The starting design is a 123-residue nanobody set against a mostly helical face of 6-carboxy-5,6,7,8-tetrahydropterin synthase. All structures and outcomes here come from computational prediction, with nothing measured in an assay.

Target sequence: MFRITKEFHFSASHQLTHLPPDHQCARLHGHNYVVVVELAAKELNSDGFVRDYHELKPLKDYIDGTFDHRHLNDVLDGYSTAENMAKHFYDWCHARWPEVAAVKVSETPKTWAEYRP

Starting design: QVQLQESGGGLVQAGSSLRLACAATGSNFDIIDMGWYRQAPGKQRGMVAIIFKNGNKYYADSVKGRFTISRDNAKNTVYLQMNSLKPEDTATYYCHAVLFRRVGGRTRLSDYWGQGTQVTVSS

Co-folded model of the target and the binder:
């Protein structure tokens, strides 16, 4: 099984208004998010790739048009947790590239949430 | 509220051309991207071509130079011109759109799939 990853970045604000008012995340705040998309295949294509990294460029345009420099409460219907965003980006990516195996999202350098079906 | 209507599929011989169309209908939405996806028997659905609001276009490597995506913003319609068709292009072709939808003064990200149109390329 061959695996490749690519990182994408954006900055956004949010509030988790369902949490207690004194919880830090219930206040308006922002993160520099990292999105890592993992693709996997048992066999390589004729060029020796799982998928050419350049074919993933549409995700950058998607992020720039929908998430970057936005307030996530105005983007997502559900809670804007890293877990929910990992699934959101997984669904978007997998619809376009069947080799997509997982997406993980980071709000800080120390913490990651992954969606792997 | 928002519907995607595909048209233009059919049965053709290898080397022929087809043009697919997909119209997004409804109100209170702004398109972010629209595109074409295909699923052949026994395969997973994959991207064929995408066009973004800013005009950037992307193609799967397997169709570059043969397929062209274009857009009519006044009609919220995208087209896929499919030239030099090969038997390997045989699939159900689906239109997909990602958009911001305005509901009750709030804006939300939504996505929609068409029902699919069959393209069959005989040798």
């Amino acid at each position: 099984m061959f695996r490749i990853t690519k990182e994408f970045h954006f900055s956004a604000s949010h509030q988790l208004t369902h949490l207690p008012p004194d919880h830090q995340c219930a206040r308006l705040h922002g993160h520099n998010y990292v999105v890592v998309v993992e693709l996997a295949a048992k066999e390589l294509n004729s060029d020796g790739f799982v998928r050419d990294y350049h074919e993933l460029k549409p995700l950058k345009d998607y992020i720039d048009g929908t998430f970057d420099h936005r307030h996530l409460n105005d983007v997502l219907d559900g809670y804007s947790t890293a877990e929910n965003m990992a699934k959101h980006f997984y669904d978007w990516c997998h619809a376009r590239w069947p080799e997509v195996a997982a997406v993980k999202v980071s709000e800080t350098p120390k913490t990651w949430a992954e969606y792997r079906p | 509220q928002v519907q995607l209507q595909e048209s233009g599929g059919g049965l053709v011989q290898a080397g022929s051309s087809l043009r697919l169309a997909c119209a997004a209908t409804g109100s209170n939405f702004d398109i972010i991207d629209m595109g074409w996806y295909r699923q052949a028997p026994g395969k997973q659905r994959g991207m064929v071509a995408i066009i973004f609001k800013n005009g950037n276009k992307y193609y799967a490597d397997s169709v570059k130079g043969r397929f062209t995506i274009s857009r009519d913003n006044a009609k919220n319609t995208v087209y896929l011109q499919m030239n030099s068709l090969k038997p390997e292009d045989t699939a159900t072709y689906y239109c997909h759109a990602v958009l911001f939808r305005r509901v009750g003064g709030r804006t939300r990200l939504s996505d929609y799939w068409g029902q699919g149109t069959q393209v069959t390329v005989s040798s």

Numbering runs sequentially along each chain and follows no antibody scheme. The binder's CDR2 loop lays Phe52, Asn56 and Tyr58 along the target helix from Lys57 to Tyr62. In CDR3, Phe100, Arg108 and Leu109 reach the target stretch from Thr66 to Asp77. Target Arg96 is surrounded by the binder's Asp33, Tyr37, Met47, Ile50 and His96, so the framework takes part too. Each step mutates the working design, meaning the best one so far.

## Step 1: F52I/Y58R/R108Q

Bearing F52I/Y58R/R108Q, the binder is predicted to bind far less strongly. In the working design, the rings of Phe52 and Tyr58 rest on target Pro58 and Asp61, while Arg108 forms a salt bridge with target Asp77. The variant cannot be placed reliably, so its contacts are unknown. Losing two rings and an ion pair is a plausible cause, and the starting design stays.

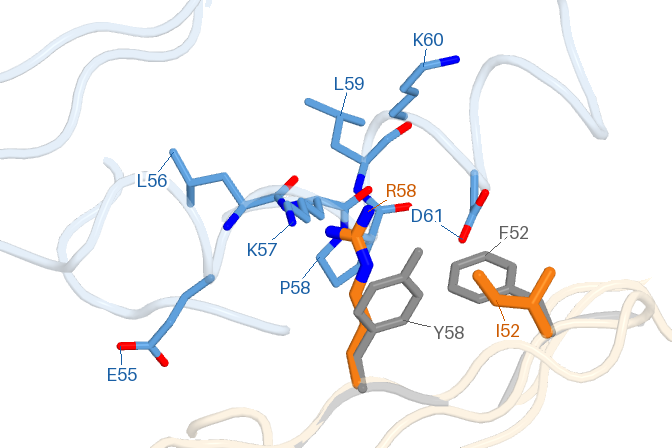
Y58R and F52I, overlaid on the earlier pose near target Lys57, Pro58 and Asp61, with old side chains gray, new ones orange and target residues blue. These views use one predicted model apiece and draw its polar contacts as dashes; some don't hold up in repeat predictions, and the text doesn't count them.

## Step 2: D33Y/L99V/T107N

After D33Y/L99V/T107N, predicted affinity is much lower. Binder Leu99 has no lasting contact and Thr107 only grazes the target, whereas Asp33 pairs with target Arg96. Suspicion therefore falls on the bulky, neutral tyrosine, although no dependable structure emerges to confirm it.

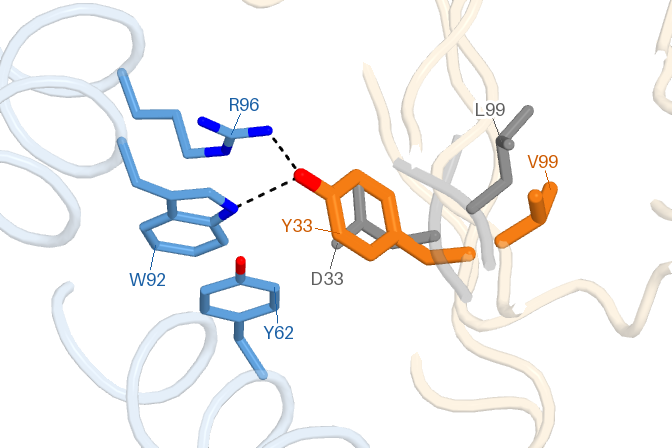
D33Y and L99V, with target Tyr62, Trp92 and Arg96.

## Step 3: D33F/F52T/N54D/V98L

Assessed with D33F/F52T/N54D/V98L, the binder falls far short of the working design in the prediction. It gives up the charge facing target Arg96 and alters Phe52 and Val98, both of which lean on target Tyr62. Its position becomes uncertain, and the blame cannot be divided.

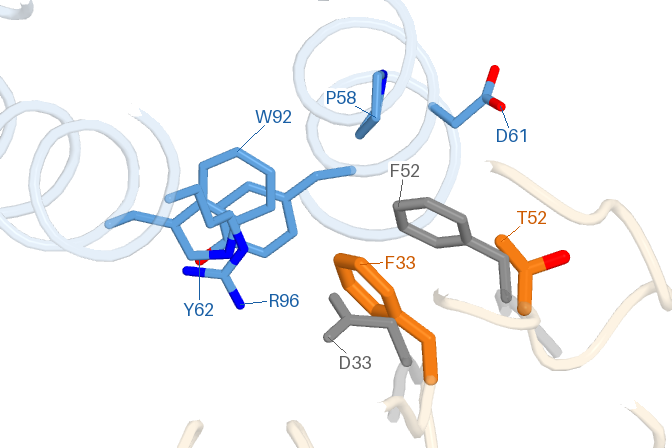
F52T and D33F, with target Pro58, Tyr62 and Arg96.

## Step 4: R108K

Versus the working design, R108K is predicted to bind about equally well. Lysine keeps the salt bridge to target Asp77 but drops arginine's hydrogen bond to the backbone of target Asn73. Elsewhere, binder Ile50 gains contact with target Pro58. Either long, positive side chain seems to serve, and with no clear gain, Arg108 stays.

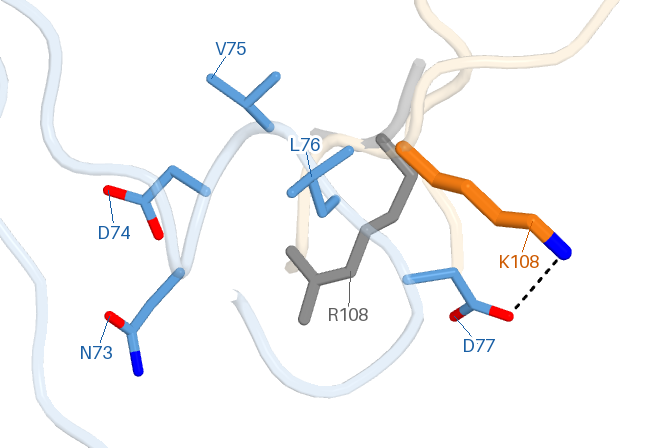
R108K beside target Asn73 through Asp77.

## Step 5: D33Y/K53S/N54D/T107N

With D33Y/K53S/N54D/T107N, the binder is expected to bind much more weakly. Of the four binder residues replaced, only Asp33 has a firm contact, its salt bridge to target Arg96. CDR2 also becomes more negative near target Asp61, which could add repulsion. Without a trustworthy pose, both explanations remain inferences.

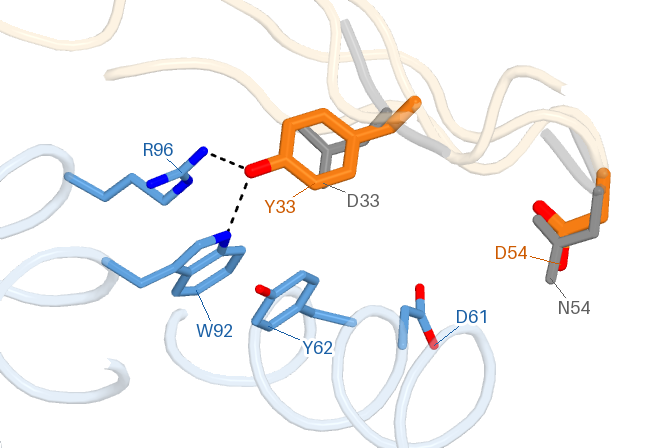
D33Y and N54D, with target Asp61 and Arg96.

## Step 6: Y58I/F100D/T107Y

After Y58I/F100D/T107Y, computed affinity drops steeply. Two binder rings disappear: Tyr58 from the helix around target Pro58, and Phe100 from target Thr66, Arg70 and Val75. Neither isoleucine nor aspartate offers a similar flat surface, which may be why the variant finds no convincing placement.

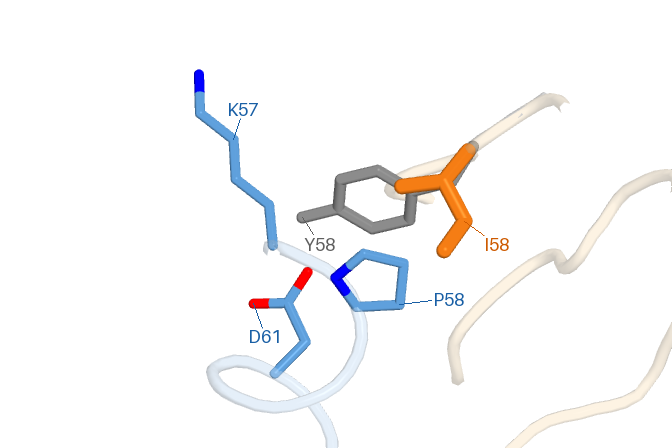
Y58I, overlaid on the earlier pose beside target Lys57, Pro58 and Asp61.

## Step 7: I32S/D33M/F52W/R108H

When modelled, I32S/D33M/F52W/R108H underperforms the working design by a wide margin. Methionine and a mostly neutral histidine are poor substitutes in the salt bridges to target Arg96 and Asp77. Serine shrinks the side chain facing target Thr66, and tryptophan enlarges the one facing target Tyr62. The resulting complex is too uncertain to show which change matters.

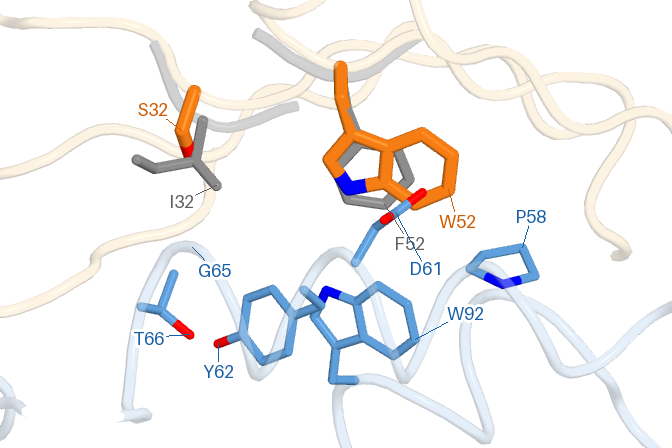
F52W and I32S, overlaid on the earlier pose near target Pro58, Tyr62 and Thr66.

## Step 8: N56A/Y58H/R102K/T107N

Compared with the working design, N56A/Y58H/R102K/T107N is predicted to bind worse. Binder Ala56 loses asparagine's hydrogen bond to target Asp61. His58 still hydrogen-bonds to that aspartate and rests on target Lys57 and Pro58, but no longer packs against the aspartate. Binder positions 102 and 107 make little or no contact either way.

Farther off, binder Ile32 shifts from target Thr66 to Tyr62, Phe100 leaves target Arg70, and Leu109 loses its backbone hydrogen bond to target Val75. New packing on target Pro58 apparently does not compensate.

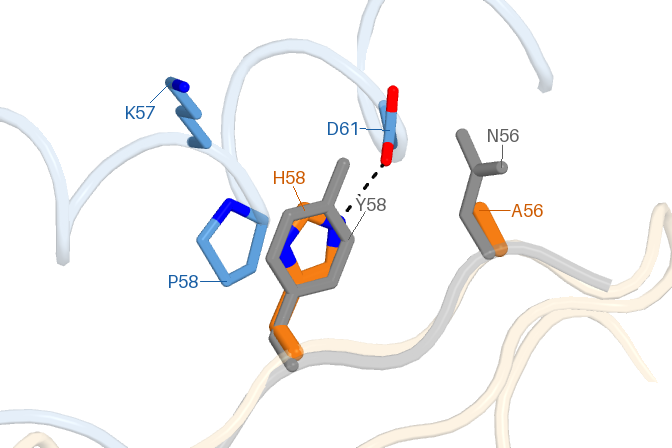
Y58H and N56A, with target Lys57, Pro58 and Asp61.

## Step 9: I50L

Bearing I50L, the binder has essentially unchanged predicted strength. Isoleucine touches target Arg96, whereas leucine touches target Pro58. The two are equally large and differ in branching, so this looks like an even trade of packing. The working design keeps Ile50.

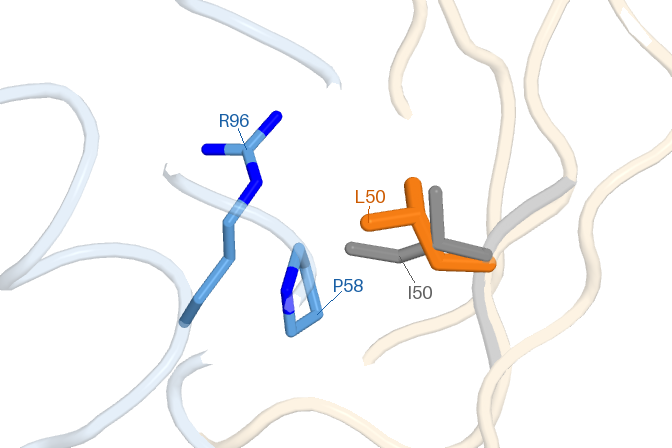
I50L, with target Pro58 and Arg96.

## Step 10: N56H

After N56H, predicted affinity is about the same. Like asparagine, histidine lies against target Asp61 and hydrogen-bonds to it. This suggests that either donor shape suits the carboxylate. Asn56 is retained.

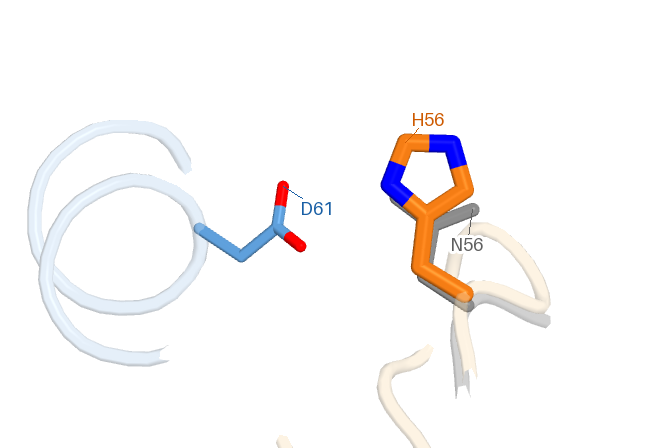
N56H beside target Asp61.

## Step 11: Y58I

Assessed alone, Y58I leaves the binder far behind the working design in predicted binding. Tyrosine spreads across target Lys57, Pro58 and Asp61 and hydrogen-bonds to the last. Isoleucine has neither a ring nor a polar group, and no reliable pose remains. This mutation would thus be enough to explain step 6, though its companions there may also do harm.

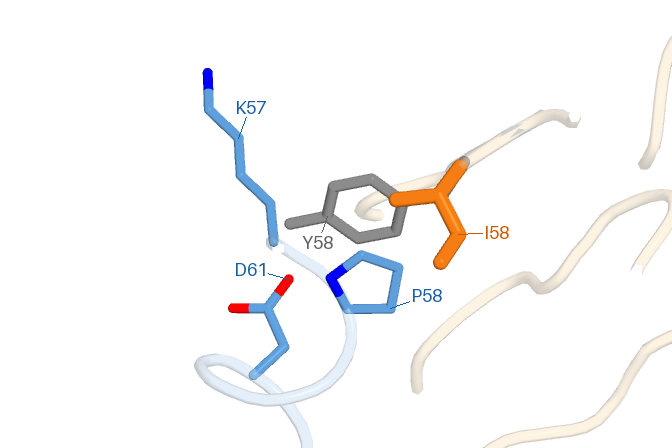
Y58I, superimposed on the earlier pose with target Lys57, Pro58 and Asp61.

## Step 12: D33M/F52M/N54H

Versus the working design, D33M/F52M/N54H is computed to bind far worse. Flexible methionines replace the charge facing target Arg96 and the ring lying on target Pro58, Asp61 and Tyr62. Binder Asn54 has little contact to lose. Hydrophobic bulk alone seems insufficient at one or both methionine sites, but the variant's placement is unresolved.

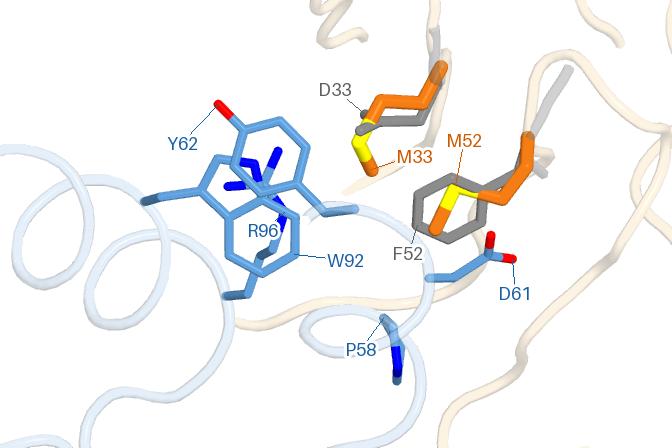
F52M and D33M, with target Pro58, Tyr62 and Arg96.

## Step 13: F100L/T107N/R108K

Bearing F100L/T107N/R108K, the binder is predicted to bind more strongly, and it becomes the working design. Asn107 settles against target Asp74, which threonine only brushes, and binder Ile32 gains contact with target Tyr62. Yet Leu100 gives up phenylalanine's packing, and Lys108 touches target Asp77 without a salt bridge.

These contacts do not readily explain the gain. R108K alone is neutral in step 4, which points to the other two mutations or to the combination.

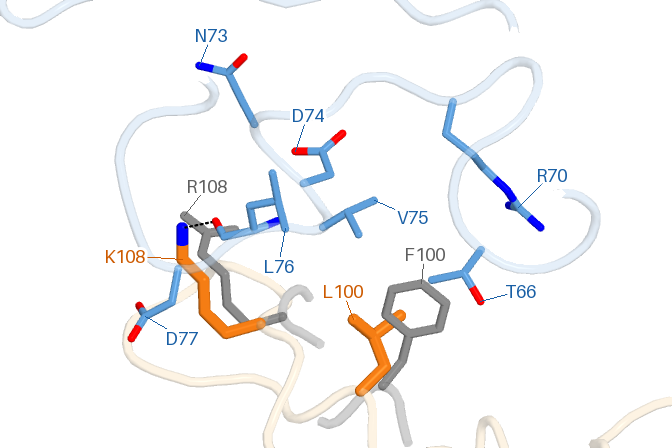
R108K and F100L, with target Thr66, Arg70, Val75 and Asp77.

## Step 14: V98D

After V98D, predicted affinity is higher, and the mutation is carried forward. In the step 13 design, Val98 only skims target Tyr62, Trp92 and Arg96. Aspartate engages all three, packing against the tyrosine, hydrogen-bonding to the tryptophan and forming a salt bridge with the arginine.

Moving a charge out of water and into an interface is costly unless partners await it. Here the indole NH and the positive guanidinium group probably repay that cost, as valine can use neither.

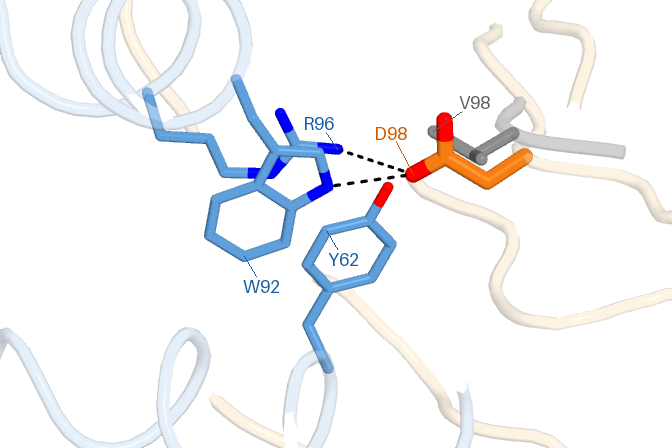
V98D, with target Tyr62, Trp92 and Arg96.

## Step 15: N28S/D30S/L99V/L100F

Assessed with N28S/D30S/L99V/L100F, the binder outperforms the working design in the prediction and replaces it. Positions 28, 30 and 99 have no persistent target contact before or after. The restored Phe100 lies on target Thr66 and Arg70, while leucine holds no steady contact, so it is the likeliest contributor, though it is not tested alone.

Elsewhere, binder Ile32 picks up target Thr66, His96 hydrogen-bonds to target Arg96, and Asp33 loses its salt bridge. Binder Lys108 leaves target Asp77 and takes over from binder Arg106 in bonding to the backbone of target Asn73.

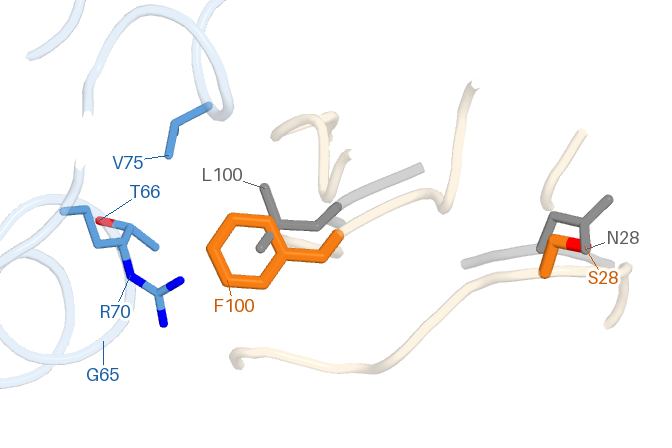
L100F and N28S, with target Thr66, Arg70 and Val75.

## Step 16: I32N/N54S/K108V

Against the working design, I32N/N54S/K108V is predicted to bind far worse and is set aside. Val108 touches target Asp77 but cannot reproduce lysine's hydrogen bonds to the backbone of target Asn73 and Leu76. Asn32 trades packing on target Thr66 for a hydrogen bond, and position 54 loses a marginal contact.

Binder Phe100 also leaves target Thr66, and Asp98 leaves target Tyr62. Together these losses seem to outweigh the gains, which include the return of the Asp33 salt bridge.

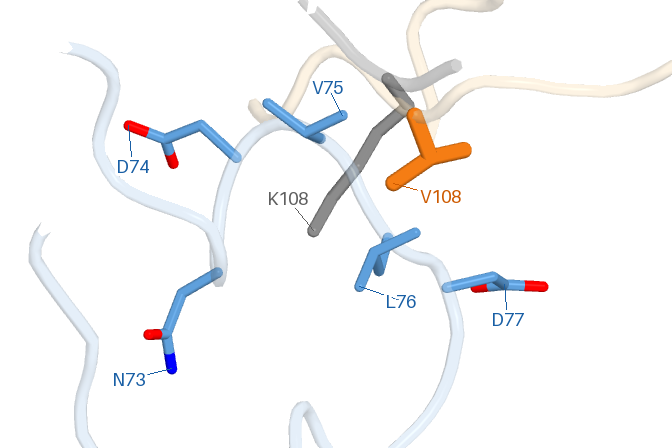
K108V beside target Asn73 through Asp77.

## Step 17: F52Y/F100L/R106E

Carrying F52Y/F100L/R106E, the binder is expected to bind much less strongly, so the working design stands. Tyr52 adds a hydroxyl where phenylalanine meets the target helix, Leu100 removes the ring from target Thr66 and Arg70, and Glu106 brings negative charge near target Asp74. Leucine is tolerated in step 13, which casts suspicion on the other two, but there is no credible pose to inspect.

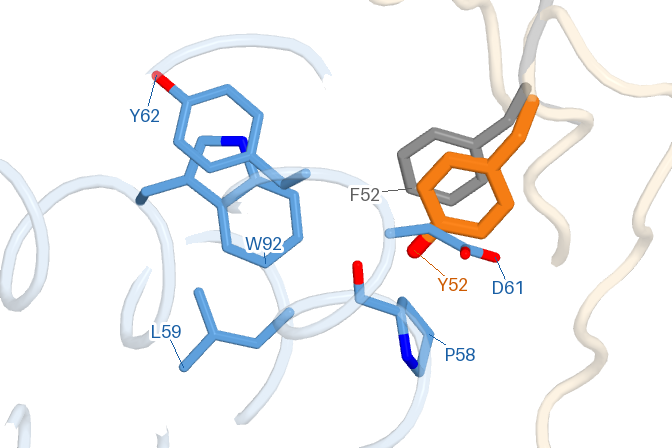
F52Y, overlaid on the earlier pose near target Pro58, Asp61 and Tyr62.

## The final design and what the target favors

The best design comes from step 15. It carries N28S/D30S/V98D/L99V/T107N/R108K and is predicted to bind far better than the start, with a confidently modelled interface.

Final design: QVQLQESGGGLVQAGSSLRLACAATGSSFSIIDMGWYRQAPGKQRGMVAIIFKNGNKYYADSVKGRFTISRDNAKNTVYLQMNSLKPEDTATYYCHADVFRRVGGRNKLSDYWGQGTQVTVSS

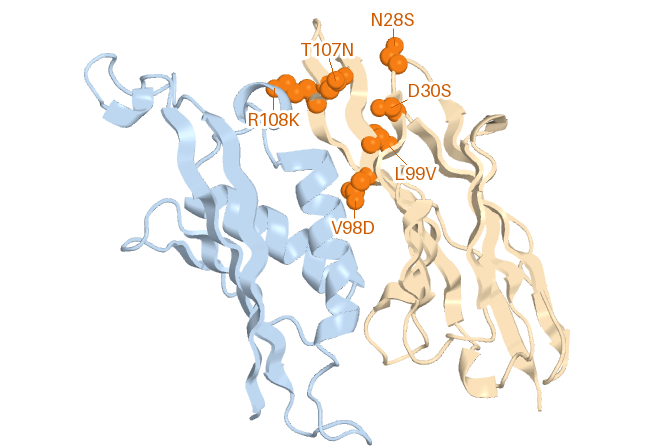
The final complex, with the target pale blue, the binder pale orange and side chains that differ from the start as orange spheres.

The predictions favor aromatic side chains along the target helix bearing Pro58, Asp61 and Tyr62. The evidence is clearest for binder Tyr58, which supplies both a ring and a hydrogen bond. Phe52 also looks worth keeping, although it is only ever replaced alongside other residues. Nearby, position 56 accepts asparagine or histidine as a donor, and position 50 accepts isoleucine or leucine.

Around target Trp92 and Arg96, they favor aspartate at binder position 98, with Tyr37, Met47 and His96 also holding the arginine. Toward target Thr66 through Asp77, they favor hydrophobic packing from binder Ile32, Phe100 and Leu109, plus a long, positive hydrogen-bond donor at 108.

The predictions argue against removing the ring at 58 and, less directly, against polar residues at 32 or short, neutral ones at 108. Replacing binder Asp33 with a bulky neutral residue also looks risky. Every such variant fares far worse, but none isolates that mutation, and the final design does without its salt bridge.